The binder covers a patch of strands and adjoining loops on a DUF2691 family protein from Ectobacillus antri. The patch offers aromatic and aliphatic side chains, with acidic residues around them, and our minibinder of 63 residues meets it mainly with three strands. Every structure and outcome here is computed, and none has been checked by experiment.

The target sequence is: MEHIGVRFRAPGDENTMVSILQLLEFVDIETYMWQVTNHEIYIIKDDGFVGTDGLFGDRSSVYSGKEIELELTGKKYYAISISLRGFPKHVDKNEIENFYLKDIFDFPQMSCELILNLVDNDYLFFLCKDETLLDVARNHFKNIGCYDITYITST

The starting binder is: LRERLEITMIKKIDEKNGKYHLHVRAYDKEEEGYVSTLIAVPVTDSPEKIRDKGYEALIKKIQ

A model of the two together, with the target as the first chain:
Amino acid sequence: MEHIGVRFRAPGDENTMVSILQLLEFVDIETYMWQVTNHEIYIIKDDGFVGTDGLFGDRSSVYSGKEIELELTGKKYYAISISLRGFPKHVDKNEIENFYLKDIFDFPQMSCELILNLVDNDYLFFLCKDETLLDVARNHFKNIGCYDITYITST
Amino acid sequence: LRERLEITMIKKIDEKNGKYHLHVRAYDKEEEGYVSTLIAVPVTDSPEKIRDKGYEALIKKIQ
Repeated sequence: MEHIGVRFRAPGDENTMVSILQLLEFVDIETYMWQVTNHEIYIIKDDGFVGTDGLFGDRSSVYSGKEIELELTGKKYYAISISLRGFPKHVDKNEIENFYLKDIFDFPQMSCELILNLVDNDYLFFLCKDETLLDVARNHFKNIGCYDITYITST
Repeated sequence: LRERLEITMIKKIDEKNGKYHLHVRAYDKEEEGYVSTLIAVPVTDSPEKIRDKGYEALIKKIQ
């Protein structure tokens, strides 16, 4: 039985908005090219919120790690859904753009190296092929206050 | 249709300028899963009016 990732909950503070960059702080995001998909994410401003296309609303779904950082840095946002999928830089951009994962248990057979998935500002999973990095991730999530952290196993 | 959805959560995520910013989540009986959205409502709205606005927003989203 092999661990392919973890499921967990965001920190439980009533007013805490989950920071994607904080979640990925242990990852050198610039070593990957990123597919951003399934996104419904709102920018929160003092006078309200910008609609669903305020972040990652552009047609392009493929971003460098630097572009991810620029998009998210200094913004207050609330994610209903978002999936960030990291690929080795040598993977063809068209393959990244067309990447589709119907069932998370197919992940080990795919070209994608890691996935962070966030739903309702609360429910998360992180998939990772590297078992050492997965252990680092699990400890990182615990240290920042995430809870109910359980392994996802290939069955 | 409103009968397809059952609101299971209404959570205030911010309160500014006389409005509540609410995360509304419902179970969708047809899809057998959850759907969520954000709404902004006057702080003076009754709980019943807030719930109705939540249903309206979610129905619009699933169409």

At the outset, binder I13, H21, H23, S36 and L38 lie across target Y42, G48, F49, Y78 and I80. Binder R25 and K61 form salt bridges with target D120 and E40, respectively. Replacements are always in the binder, and each trial is compared with the working design, the best so far.

We begin with K16N/H21F, a predicted gain. On the first strand, N16 adds a hydrogen bond to target D46, which lysine only rested against. On the second, F21 keeps histidine's contacts with target G48 and F49 and also reaches I44, plausibly because a nonpolar ring suits these neighbours. Either could be responsible, and both enter the working design.

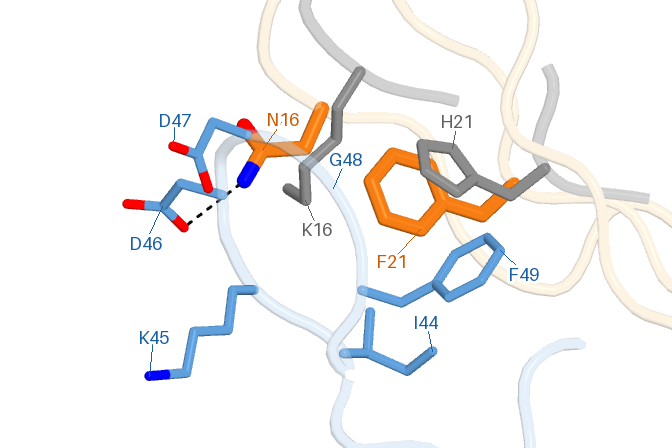
H21F and K16N beside target I44, D46, G48 and F49, with old side chains gray, new ones orange and target residues blue. Dashes in these pictures mark polar contacts in a single prediction; the text follows the consensus of the predictions, so the two can differ.

With K12R/I13L, the modelled interaction gets weaker. Lysine only grazed target N15, and arginine finds no lasting partner. Leucine keeps target Y78 but loses M17, so isoleucine's branching may fit better here.

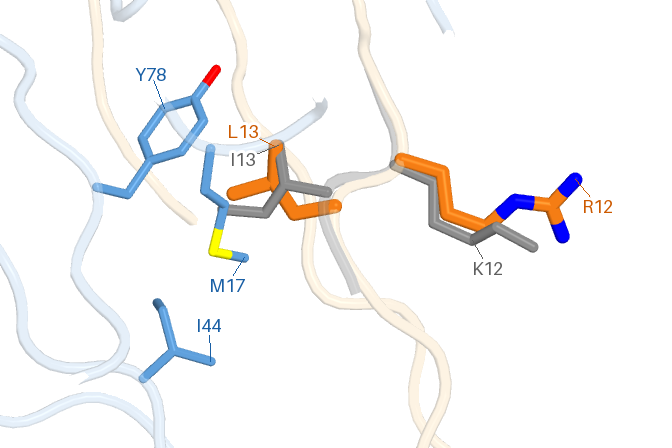
I13L and K12R near target M17, I44 and Y78.

N16I/L38V leaves the prediction essentially unchanged. Isoleucine cannot keep the hydrogen bond to target D46. On the third strand, valine trades target F49 for V50 and I80, while binder T37 gains a hydrogen bond to target Y42. These effects may cancel, and we keep the working design.

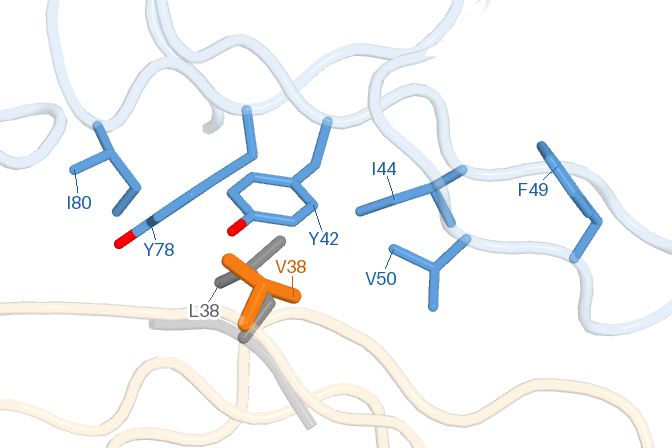
L38V among target Y42, F49, V50, Y78 and I80.

For I13V/R25H, the predicted effect is negative. Valine still meets target M17 and Y78 and adds a backbone hydrogen bond to T16. The shorter, mostly neutral histidine, however, gives up the salt bridge to target D120, a likely cost.

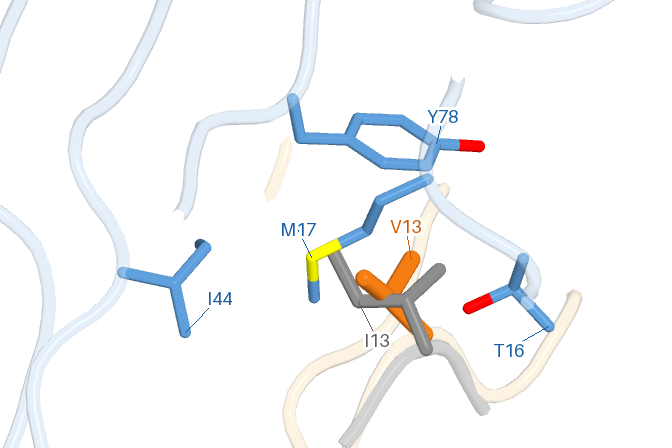
I13V near target T16, M17 and Y78.

R25W/L38E brings a large predicted loss, and the binder can no longer be placed reliably. Tryptophan removes the charge facing target D120, while glutamate puts a charge where leucine lay against Y42, F49 and Y78. Either could be damaging.

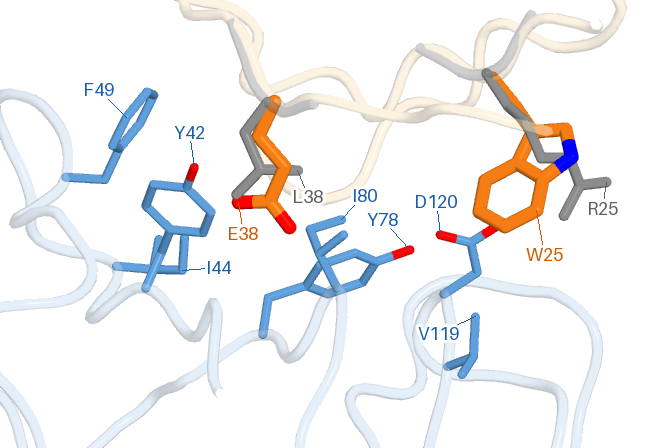
L38E and R25W, laid onto the earlier design's pose, near target Y42, F49, Y78 and D120.

Next comes F21W/L38F, and the modelled interaction weakens. Tryptophan retains only target F49, and F38 exchanges Y78 for I80. The binder shifts, breaking the salt bridge from its D14 to target K76 and the hydrogen bond from its N16 to target D46. Together, the larger rings seem too bulky.

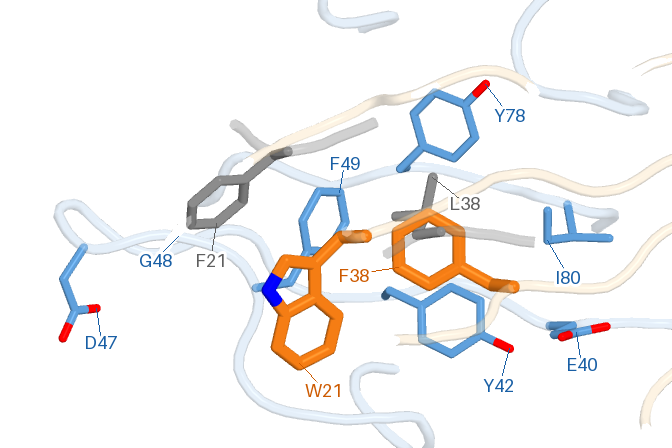
L38F and F21W near target Y42, G48, F49, Y78 and I80.

The predicted effect of I13M/N17D/H23N/I39M is strongly negative, with no trustworthy pose. Binder H23 had hydrogen bonded to target Y78 and D120, which asparagine may not reach, and D17 brings an acid near target D46 and D47. Binder I13 had met target M17 and Y78, while I39 only brushed F49. We cannot single out a cause.

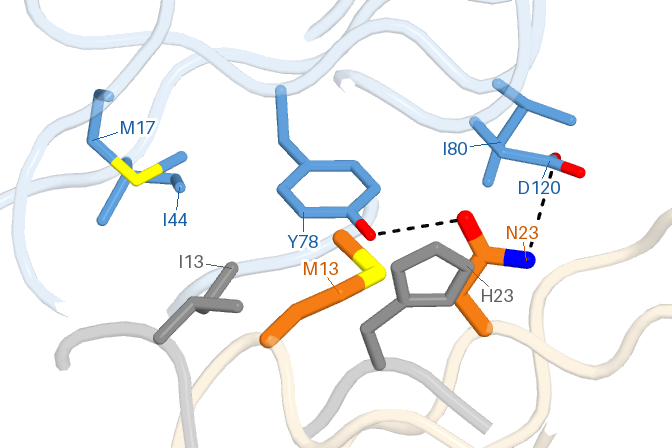
H23N and I13M near target M17, Y78, I80 and D120.

I13M/A40L gives a predicted loss. Methionine preserves the contacts with target M17 and Y78. Binder A40 sat against target F49, whereas leucine only skims D47, G48 and F49, perhaps fitting poorly where alanine was snug.

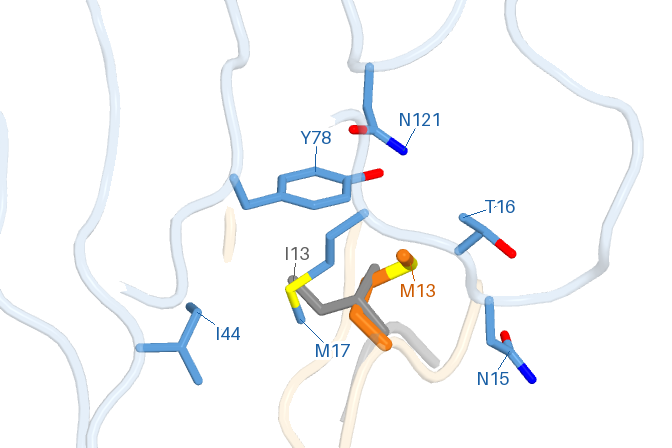
I13M near target M17, I44 and Y78.

Under D14E/H23K, the modelled interaction gets much weaker and the placement becomes uncertain. Glutamate keeps the charge that paired with target K76 but lengthens its reach. Lysine could pair with target D120, yet lacks the ring that lay against Y78 and I80. Suitable charges alone appear insufficient.

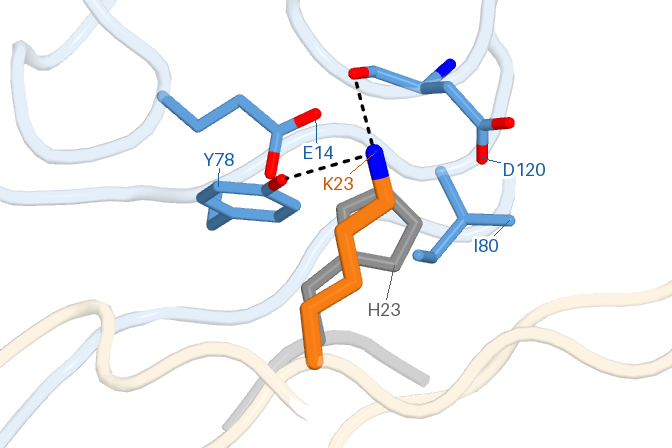
H23K near target Y78, I80 and D120.

T37I/L38V produces a predicted gain. Valine exchanges target F49 for I80 while holding Y42 and Y78, and I37 only grazes Y42. Binder N17 gains a hydrogen bond to the backbone of target D47, as binder N16 loses its bond to D46. Valine brought no net gain alongside N16I, so its partners may matter. Both replacements join the working design.

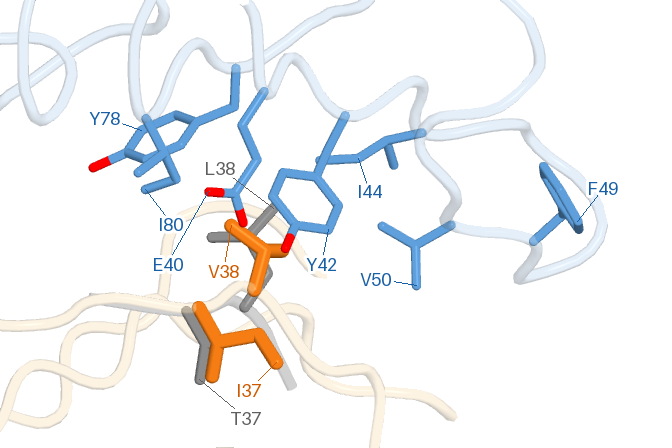
L38V and T37I near target Y42, F49, Y78 and I80.

I13V/I37T is a large predicted loss. Valine keeps target Y78 but drops I44, which isoleucine reaches in this design. The restored threonine makes only glancing contacts, with target E40 and I80. Such small differences do not fully explain the outcome, though both residues favor strand structure and the loss may partly reflect how the binder sits.

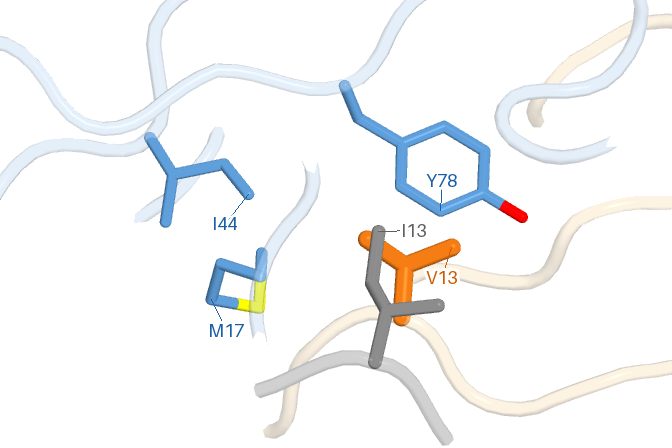
I13V near target M17, I44 and Y78.

With F21D/A40L, the predicted effect is sharply negative, and no dependable pose emerges. Binder F21 had covered target I44, G48, F49 and V50, a nonpolar surface ill suited to aspartate. A40 had no lasting contact here, but leucine also featured in an earlier loss and may contribute.

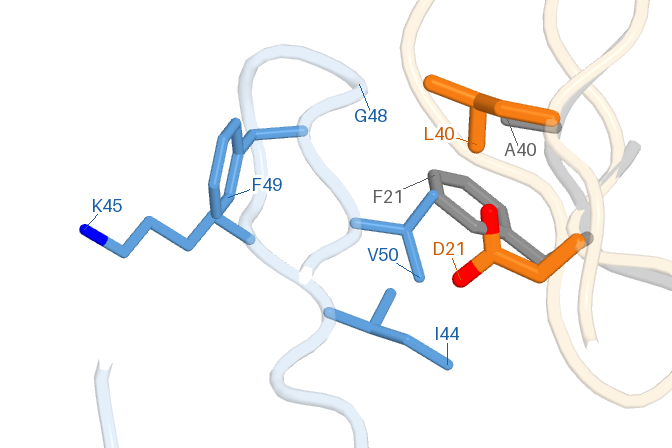
F21D and A40L, laid onto the earlier design's pose, near target I44, G48, F49 and V50.

I13V/D14P/N16L/Y34L makes the modelled interaction far weaker. Valine again loses target I44, and proline removes the salt bridge to K76. Leucine at 16 cannot form the hydrogen bonds that asparagine now makes to the backbone of target K45 and G48. Position 34 stays clear of the target, so the first strand is the likelier source of the loss.

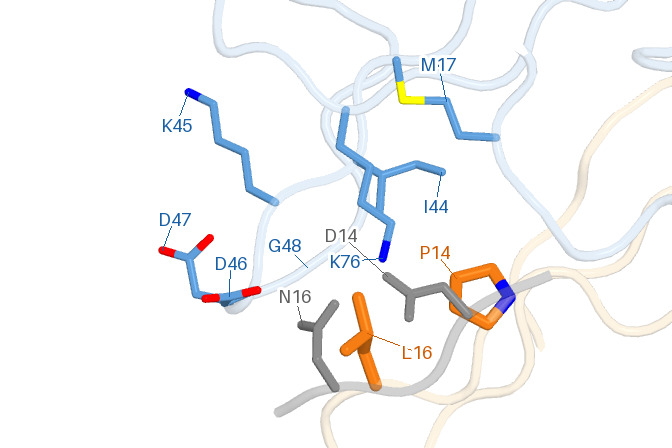
N16L and D14P near target I44, K45, D46, G48 and K76.

From H23Y/I39L we get a predicted loss. Tyrosine keeps histidine's neighbours but hydrogen bonds to target D120 instead of Y78, and L39 merely brushes V50. Although new contacts appear elsewhere, binder S36 and V38 both lose target I80, and binder D14 loses I44. The larger ring may disturb the surrounding fit.

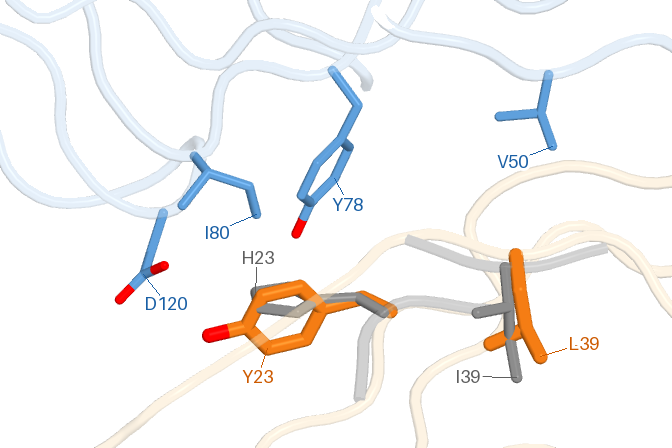
H23Y and I39L near target V50, Y78, I80 and D120.

V38F/K61N causes a large predicted loss and leaves the pose unresolved. Phenylalanine may crowd the space valine filled against target Y42, Y78 and I80, while asparagine on the binder's helix cannot keep the salt bridge to target E40.

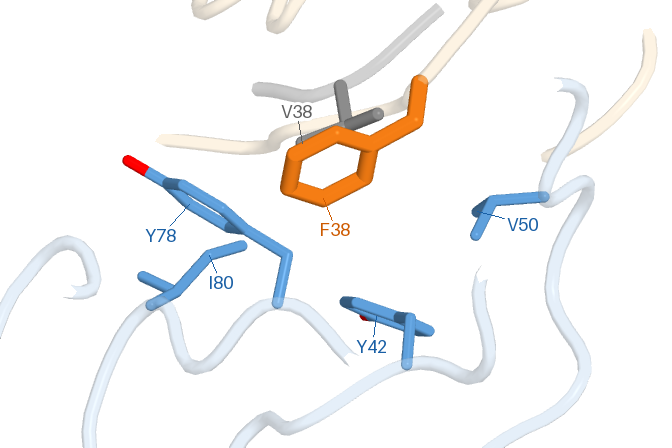
V38F near target Y42, Y78 and I80.

For L1M/K12V/E32F/D52E, the predicted effect is positive. None of these positions had a lasting target contact, and afterwards only V12 grazes target N15. The contacts do not explain the gain, though valine might steady the first strand. All four pass into the working design.

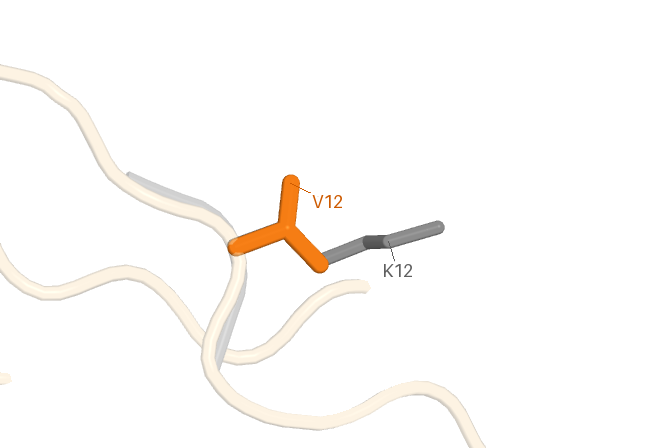
K12V, with no target residue close enough to be drawn.

With D14S/F21L/R25H/S36R, the modelled interaction becomes much weaker, and the binder has no reliable position. The charges pairing with target K76 and D120 both go, as does the ring over I44, G48, F49 and V50. A long arginine also replaces the serine that touched target I80 and hydrogen bonded to D120. Their separate costs are unknown.

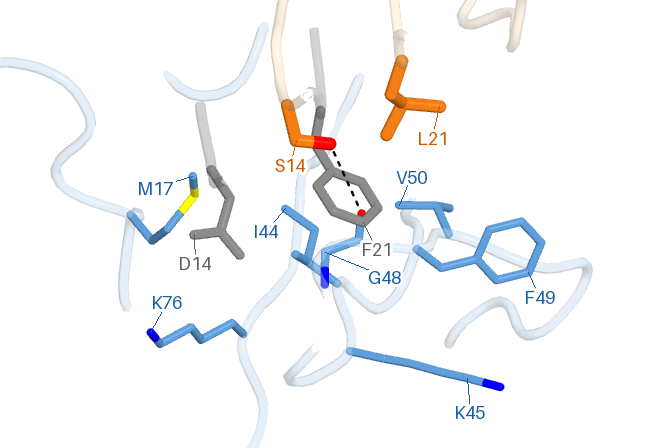
F21L and D14S near target I44, F49, V50 and K76.

Y27F/S46D has a neutral predicted effect. Neither position, on the binder's second strand and in a loop, holds a target contact before or after, which fits the result. The working design stays.

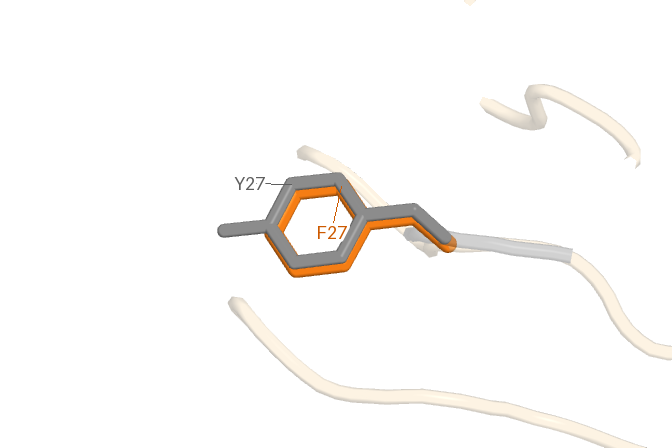
Y27F, with no target residue close enough to be drawn.

The best design overall carries L1M/K12V/K16N/H21F/E32F/T37I/L38V/D52E. It shows a large predicted gain over the start, and its interface is modelled with confidence.

Its sequence is: MRERLEITMIKVIDENNGKYFLHVRAYDKEEFGYVSIVIAVPVTDSPEKIREKGYEALIKKIQ

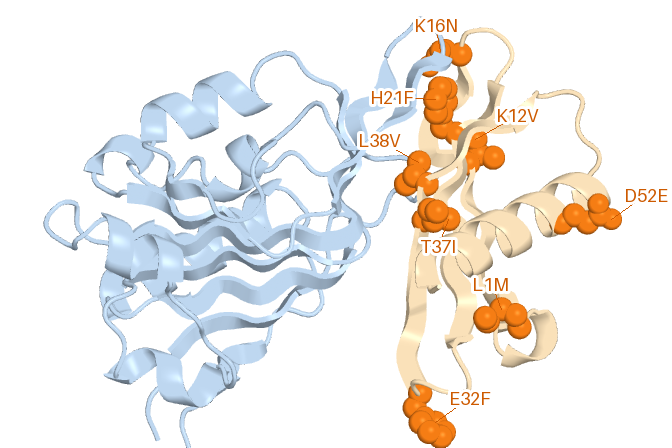
The final complex, with the target pale blue, the binder pale orange and side chains that differ from the start as orange spheres.

So what does this target want? The predictions favor a closely fitted nonpolar centre: binder F21 over target I44, G48, F49 and V50, binder I13 against target M17, I44 and Y78, and a modest aliphatic residue at 38, here valine, against target Y42, Y78 and I80. Beside these, they favor histidine at 23, offering both a ring and a hydrogen bond to target Y78, and a small polar S36 bonding to target D120.

Around that centre, the favored design pairs binder D14 with target K76, binder R25 with target D120, and binder K61 with target E40. Its asparagines at 16 and 17 hydrogen bond to the target backbone at K45, G48 and D47.

The predictions argue against acids at 21 or 38, larger rings at 21, 23 or 38, leucine at 40, replacing I13, and giving up the salt bridges. Because every trial combined replacements, these preferences are inferred from groups of changes.